User: The target is archemetzincin, a bacterial protein, possibly only one domain of it.
Target sequence: MTPRVVEIVPLNISDKDLMSAIAAEITRIFPFQCRVGATERLPAELLDEKRGQYHATRILEHLAASDRTSFRVLGVTTLDIFTPILRYVFGEAMLEGRAALVSTYRLSTAPSGDDSPSNRSVFVSRVLKECIHELSHTFGLTHCDDPACVMAASLDMTHIDAKSTQLCYYCRIMLKDELNKN
Starting minibinder, 94 residues: MKSNNFGLYSNGGDIDYDVDEFLEEEFGDEEEIIELIEKALEVLEDGKNGEATKEEMEEIIEELEELMEETKNPLFKNVAEIIIFALKDVIKKR

Folding the sequences together gives this model.
Amino acid sequence: MTPRVVEIVPLNISDKDLMSAIAAEITRIFPFQCRVGATERLPAELLDEKRGQYHATRILEHLAASDRTSFRVLGVTTLDIFTPILRYVFGEAMLEGRAALVSTYRLSTAPSGDDSPSNRSVFVSRVLKECIHELSHTFGLTHCDDPACVMAASLDMTHIDAKSTQLCYYCRIMLKDELNKN
Amino acid sequence: MKSNNFGLYSNGGDIDYDVDEFLEEEFGDEEEIIELIEKALEVLEDGKNGEATKEEMEEIIEELEELMEETKNPLFKNVAEIIIFALKDVIKKR
Repeated sequence: MTPRVVEIVPLNISDKDLMSAIAAEITRIFPFQCRVGATERLPAELLDEKRGQYHATRILEHLAASDRTSFRVLGVTTLDIFTPILRYVFGEAMLEGRAALVSTYRLSTAPSGDDSPSNRSVFVSRVLKECIHELSHTFGLTHCDDPACVMAASLDMTHIDAKSTQLCYYCRIMLKDELNKN
Repeated sequence: MKSNNFGLYSNGGDIDYDVDEFLEEEFGDEEEIIELIEKALEVLEDGKNGEATKEEMEEIIEELEELMEETKNPLFKNVAEIIIFALKDVIKKR
């Protein structure tokens, strides 16, 4: 029996420490092995040139259509993404599907480029929250009304910063139920 | 046989009210979906400006939820969820 593996696919991103942090957090929260795959570049034809952004749903379809053996695929990119009718998204996922996607583009603390430990820590925290959020959708979890739950929807950075990476009690029970059905 | 075997969930900000090209391209001949999305965005904008009542926003939420149950289009379901969340946020802040 092959263990269920979550694969992280870095897309146009070379931050190896970030990928390791994401893998560690996934392993801490979910009962799956997690590995970081080879870095890929998004096909240029997926770029919406008028917006200067990539269509998140098309990236998800690209990830899901691959010949990967992984149980789930989490794409992580530095490139800006959108889905209609949002001018941008932090991420998008297939509910009960194979693929989730996170963009770090809008999660940085500022264009200042300040790499201080506190700015880096905030950035990594935001990325971890969004990664757990989108991956949880692939297991069947929907948005939560508890604003501190990782599954709360986020319209902006204020919402993300108010959350933790933790599923609330209700969402933890839902996750257990969804995973036991499989 | 369905064209989509999954739902979509998005997490992000800023609603783009200039969506005519998107609606035509993605929903094509699904006039009911296009009309409801356009109506819902108008009510949402009016709600943000204090020009729509709580009752008007709640009515749109119900219409969106009803069509979500009837449609097989996962893109519509995702768009509807985004608008519903935004409407509820406006209502809560009142």
All effects on binding discussed here are calculated; none comes from an experiment. The first candidate carries M1L, I15F and V79Y. What do the old residues do?

Advisor: M1 has no lasting contact. I15, in a loop, rests against the target's I85, and its backbone hydrogen-bonds to R87. V79, on helix 4, also touches I85. The candidate is predicted to bind about as well as the start, which stays the baseline. F15 reaches the target's I85, L86 and L155, and Y79 adds P84, yet this extra hydrophobic contact brings no clear gain, and the contacts don't say why.

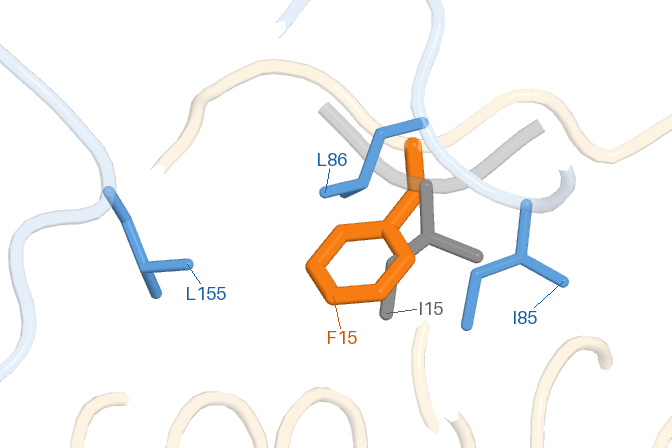
Close-up of I15F, with the old side chain gray, the new one orange and target residues I85, L86 and L155 in blue. In every panel, a dashed line is a polar contact in that particular model; some don't hold up in repeat predictions, and the text doesn't count them.

User: From the same baseline, the next candidate combines M1L, N11D and V79Y. What does N11 contribute?

Advisor: N11 sits on strand 1, its backbone paired with the target's F90 and G91. Its side chain hydrogen-bonds to E130 and to the backbone of S154, and it lies against H133. This candidate outperforms the baseline in silico and replaces it, so all three substitutions carry forward. D11 keeps the backbone pairing but trades E130 and S154 for hydrogen bonds to H133 and H143. An acid probably suits those histidines, despite the like charge of E134 nearby. N11D isn't tested alone here, so the gain belongs to the set.

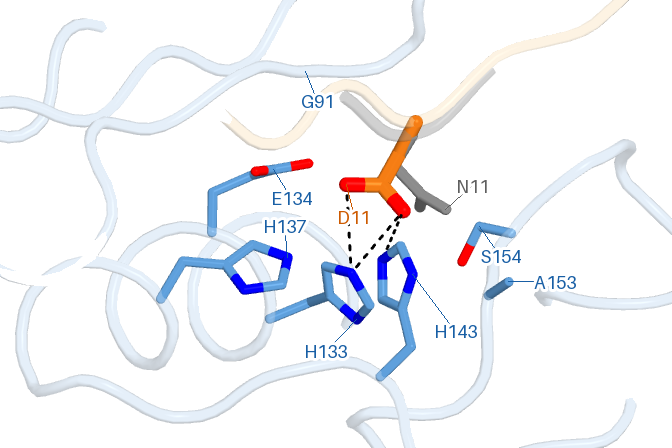
Close-up of N11D, with target residues G91, H133, E134, H137, H143, A153 and S154.

User: Now D16N with P74N, on that new baseline?

Advisor: D16, in a loop, forms a salt bridge with the target's R51, pairs through its backbone with I85 and leans on I85 and R87. P74, on helix 4, is not in lasting contact. The modelled interaction gets stronger, and both substitutions join the baseline. N16 gives up the salt bridge but keeps the pairing with I85, and its side chain gains hydrogen bonds to R87 and to the backbone of P84. A neutral amide may serve this spot better than a charge. N74 still touches nothing steadily, and the two changes aren't separated.

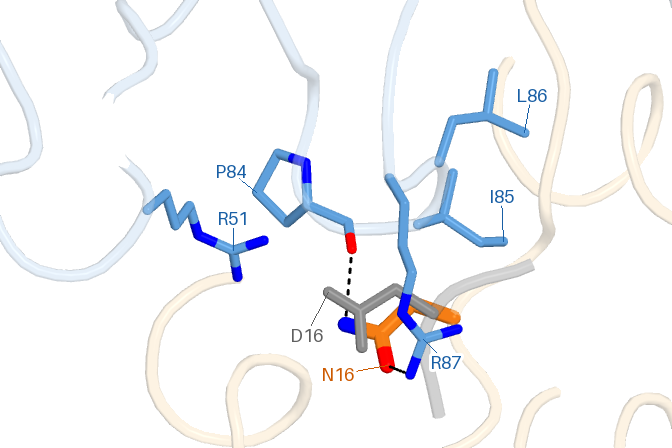
Close-up of D16N, with target residues R51, P84, I85, L86 and R87.

User: What about Y79I by itself? Y79 is now the helix 4 residue resting on the target's I85.

Advisor: Predicted affinity is lower, so Y79 stays. I79 still meets I85, so its own contacts don't explain the drop, though binder residues E26 and I83 lose their hold on P84 and I85. Isoleucine lacks both the ring and the hydroxyl of tyrosine, and either could matter.

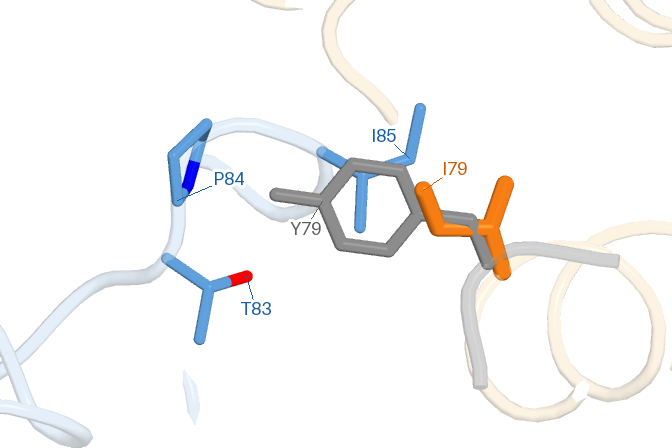
Close-up of Y79I, with target residues T83, P84 and I85.

User: And D11S, N16F and Y79V together? That changes the residue at H133 and H143, the one hydrogen-bonded to P84 and R87, and the one on I85.

Advisor: This candidate is predicted to bind far worse, and the baseline holds. The binder settles in a different position. S11 is left with only light contact near the target's V89, F90 and S154, losing its histidine bonds and backbone pairing. F16 lies against R51, I85, L86 and R87 and keeps its backbone pairing, but loses the side-chain hydrogen bonds. V79 still touches I85. Short, neutral serine is probably a poor stand-in for an acid beside histidines, though the three changes can't be told apart.

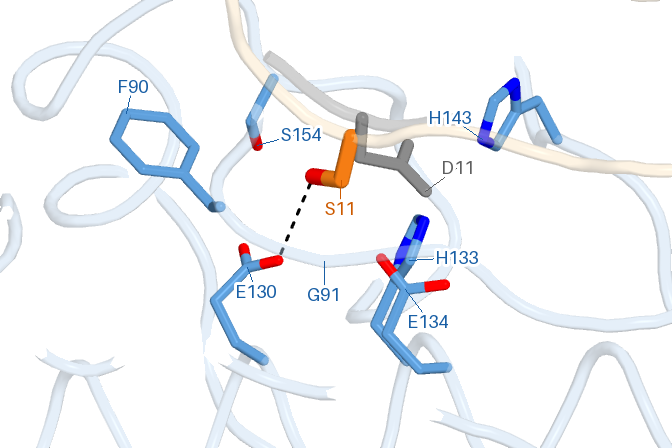
Close-up of D11S, with target residues F90, G91, E130, H133, E134, H143 and S154.

User: Next is F85N, a single substitution on helix 4. What does F85 touch?

Advisor: It lies against the target's A153 and L155. The substitution is predicted to boost binding and enters the baseline. N85 keeps A153 and loses L155, so the contacts don't account for the gain. Perhaps a polar side chain simply suits a neighbourhood that includes H143.

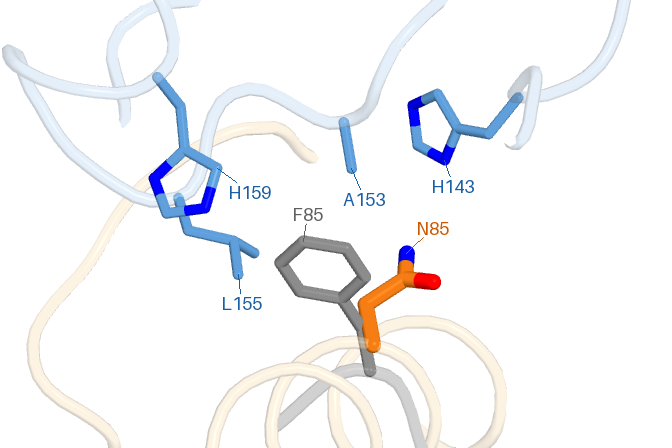
Close-up of F85N, with target residues H143, A153, L155 and H159.

User: Back to position 79, this time with Y79F. The ring stays and only the hydroxyl goes.

Advisor: Binding is predicted to diminish sharply, so the baseline is unchanged. F79 still rests on the target's I85, while the binder's F22 loses that residue. The hydroxyl seems to matter, although the model shows no hydrogen bond from it to the target.

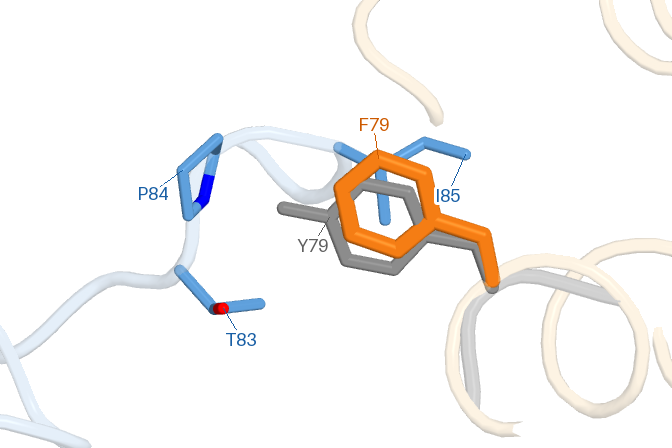
Close-up of Y79F, with target residues T83, P84 and I85.

User: A triple candidate follows: I15F, Y17F and I82T. Where do these stand in the baseline?

Advisor: I15 now makes only light contact with the target's I85, L86 and R87, and Y17 grazes R87. I82, on helix 4, sits firmly against I85 and L86. The candidate underperforms badly in silico and is dropped. F15 gains firmer contact with I85 and L86 and a backbone hydrogen bond to R87, F17 changes little, and T82 keeps both its neighbours. Elsewhere, G13 loses its backbone pairing with R87 and Y88. Threonine is more polar than isoleucine, which may suit this greasy patch less, but no single change can be blamed.

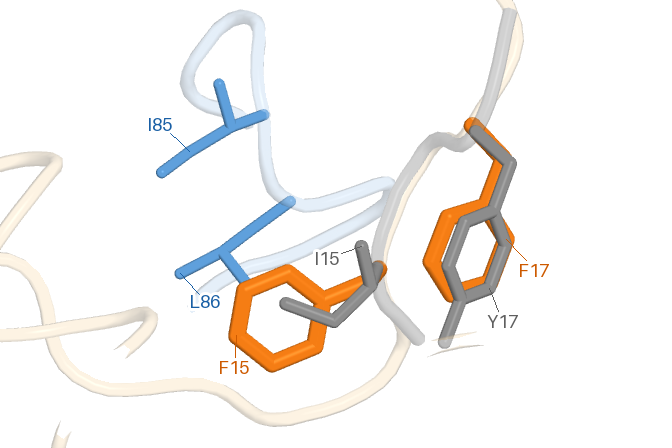
Close-up of I15F and Y17F, with target residues I85 and L86.

User: How does F6V do? F6 is a loop residue set against the target's T57, E61 and M94.

Advisor: It is predicted to bind worse, so F6 remains. V6 holds on to none of those residues, though the binder's L8 picks up M94. Valine is probably too small to fill the space.

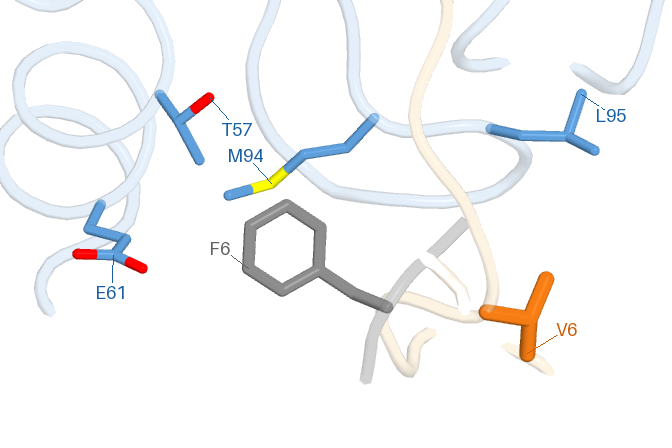
Close-up of F6V, with target residues T57, E61, M94 and L95.

User: Then S10T with I15F. S10, on strand 1, hydrogen-bonds to the target's E92, and I15 has only its light contacts.

Advisor: The modelled interaction gets much weaker, and the baseline stands. T10 keeps the bond to E92 and also touches T83 and V89. F15 meets L86, with its backbone bonded to R87. The contacts at both positions look fuller, so they don't explain the loss. Threonine's extra bulk may crowd the strand.

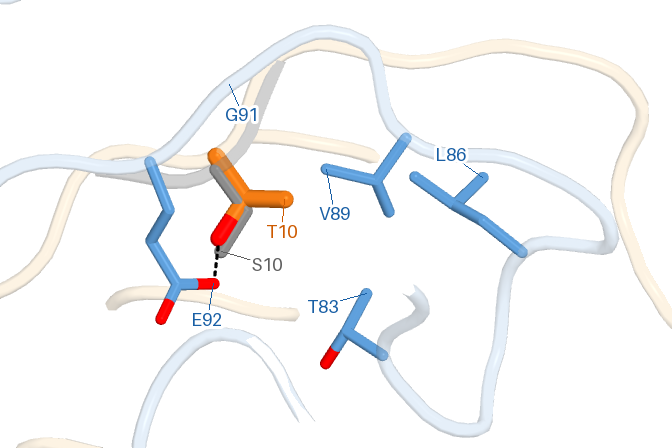
Close-up of S10T, with target residues T83, L86, V89, G91 and E92.

User: Now S10N, D14S and D89E. What do the two acids do?

Advisor: D14, in a loop, pairs through its backbone with the target's R87 and lies along R87 and Y88. D89, on helix 4, touches L155 and hydrogen-bonds to H159. Predicted affinity is far lower, and the baseline stays. The binder moves to a new position, where N10 and E89 have no lasting contact and S14 only brushes R87. Losing D14's negative charge beside an arginine may contribute, but the three effects are tangled.

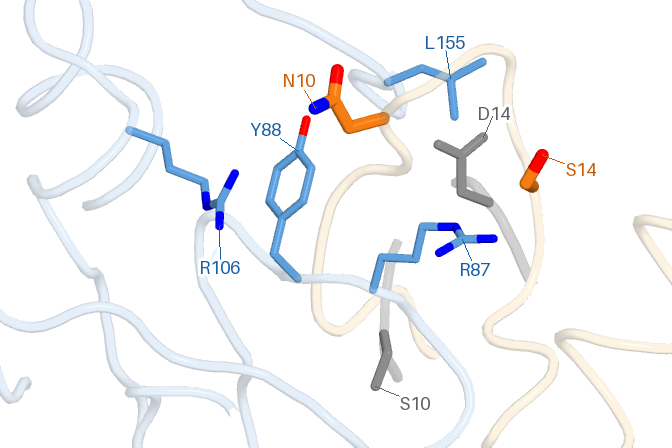
Close-up of S10N and D14S, the old binder laid onto the new position, with target residues R87, Y88, R106 and L155.

User: And N4Q, F6Y and I83M? N4 hydrogen-bonds to the target's E61, F6 holds T57, E61 and M94, and I83 rests on I85.

Advisor: Together they are predicted to diminish binding, so none is kept. Q4 loses E61, Y6 retains only M94, and M83 still meets I85. Glutamine carries the same amide on a longer chain, which may place it poorly here. Again, the shares of the loss are unknown.

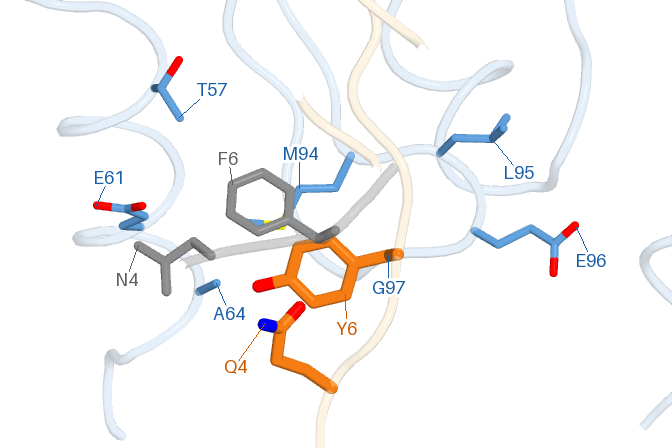
Close-up of F6Y and N4Q, with target residues T57, E61, A64, M94, L95, E96 and G97.

User: K92Y changes a residue near the end of helix 4 with no lasting contact. Does it matter?

Advisor: In the predictions, yes: the candidate binds worse and is set aside. Y92 makes no lasting contact either. The binder's F22 loses I85 and D89 loses L155, but nothing in the contacts shows why a change at 92 would cause that.

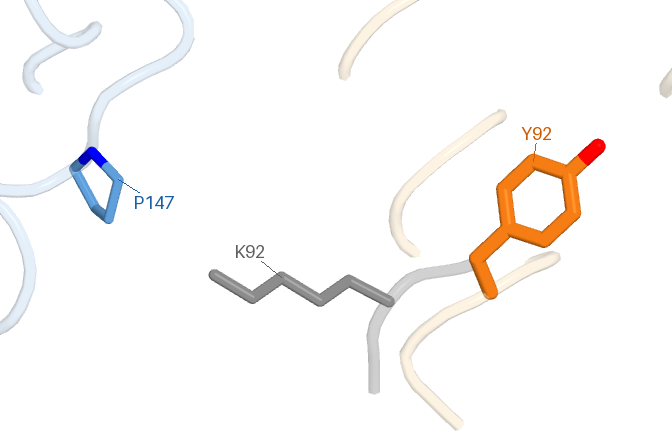
Close-up of K92Y, with target residue P147.

User: Position 6 again, with F6W, a larger aromatic in place of the one on T57, E61 and M94.

Advisor: W6 underperforms the baseline in silico, and F6 stays. It leaves all three residues and hovers near the target's L95, E96 and G97. The double ring is probably too big for the space that phenylalanine fills.

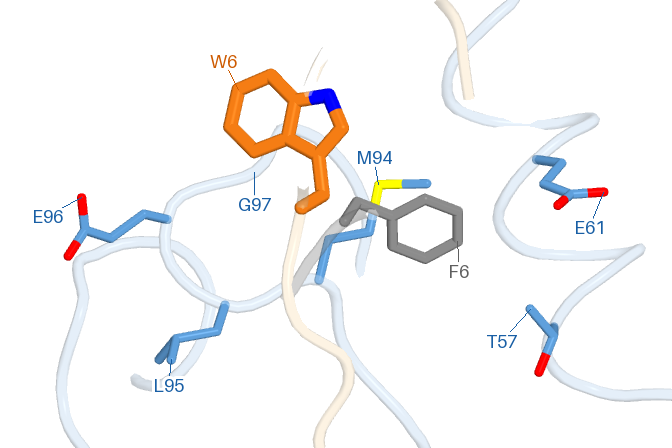
Close-up of F6W, with target residues T57, E61, M94, L95, E96 and G97.

User: What of G7L, I15P and Y79I? G7 pairs through its backbone with the target's L95, I15 touches lightly, and Y79 sits on I85.

Advisor: There is no clear change in predicted binding, so the baseline is kept. L7 retains the pairing and adds side-chain contact with L95. P15 touches as lightly as I15 did, and I79 still meets I85. However, F6 loses T57 and E61. Since Y79I alone is predicted to weaken binding, the added greasy contact from L7 may offset some of that cost.

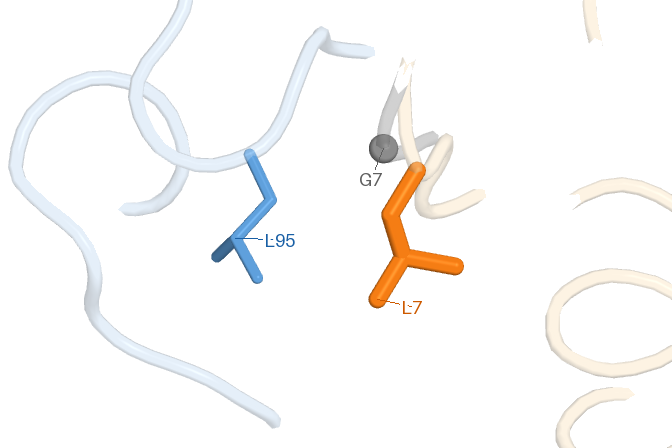
Close-up of G7L, with target residue L95.

User: Next, K2L, G12L and F22Y. What is at stake?

Advisor: K2 only grazes the target's E61. G12, on strand 1, pairs through its backbone with S154, and F22, in a loop, sits on P84 and I85. The candidate is predicted to bind far worse and goes no further. L2 has no lasting contact. L12 reaches L86 and L155 but loses the S154 pairing, while Y22 hydrogen-bonds to D48, touches F82 and P84, and leaves I85. A bulky side chain in place of glycine may disturb the strand, though the set doesn't isolate it.

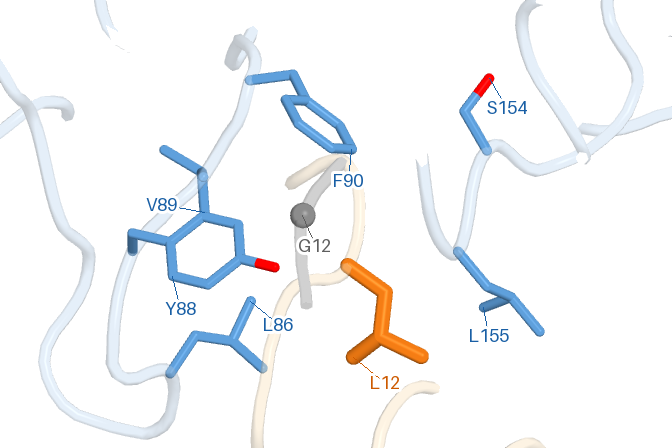
Close-up of G12L, with target residues L86, Y88, V89, F90, S154 and L155.

User: And D11E? It keeps the charge at the residue bonded to H133 and H143, on a longer side chain.

Advisor: It is predicted to bind about as well as the baseline, which stays as it is. E11 keeps the backbone pairing and both histidine bonds, and adds hydrogen bonds to H137 and to the backbone of S154. The like charge of E134 remains close, which may cancel part of the benefit.

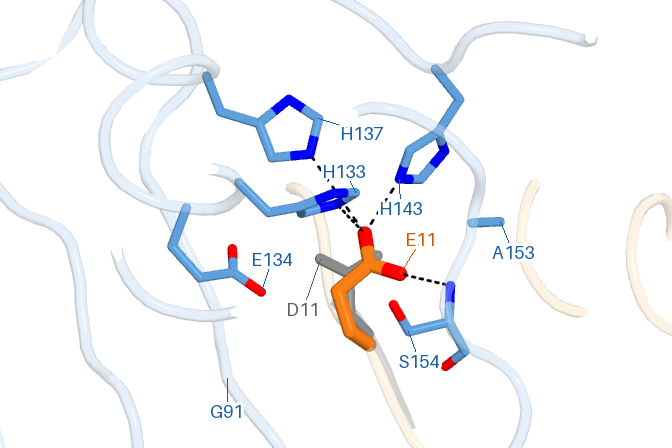
Close-up of D11E, with target residues G91, H133, E134, H137, H143, A153 and S154.

User: So which design is best overall?

Advisor: The baseline reached with F85N, carrying M1L, N11D, D16N, P74N, V79Y and F85N. It is predicted to bind far better than the start.
Best design: LKSNNFGLYSDGGDINYDVDEFLEEEFGDEEEIIELIEKALEVLEDGKNGEATKEEMEEIIEELEELMEETKNNLFKNYAEIIINALKDVIKKR

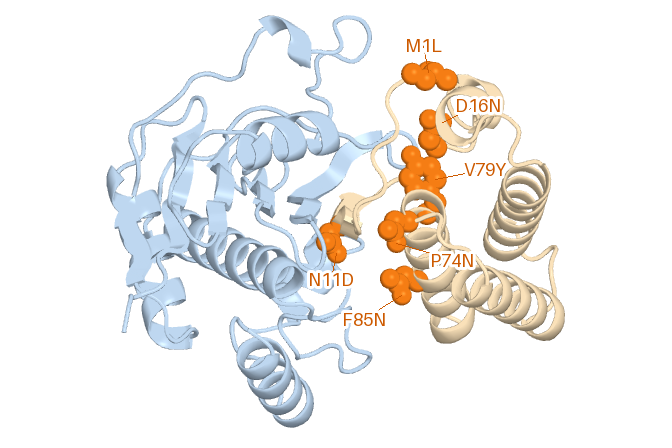
The whole final complex, target pale blue and binder pale orange, with the side chains that differ from the start as orange spheres.

User: What does this target want from a binder?

Advisor: The predictions favor a strand, binder residues 7 to 14, paired by backbone with the target's R87 to L95 and S154. Small residues suit it: S10 beside E92, and G12 and G13, where bulk is a risk. At 11 they favor an acid facing H133 and H143; aspartate and glutamate come out level, while serine appears only in a set that fares far worse.

At 6, phenylalanine is favored against T57, E61 and M94: valine and tryptophan each do worse alone, and tyrosine does worse within a set. Around P84, I85 and L86, the favored surface is greasy, built from F22, I82 and I83, with tyrosine at 79. Phenylalanine or isoleucine there is predicted to cost binding when tried alone, though isoleucine breaks even in one set. N16 adds hydrogen bonds nearby, and polar N85 is favored over phenylalanine.

It seems wise to keep D14 by R87 and D89 by H159, though their replacements were only tried together. More contact is not a reliable guide: I15F adds it, yet its sets range from level to far worse. Nor is lack of contact a licence to change a residue, as K92Y shows.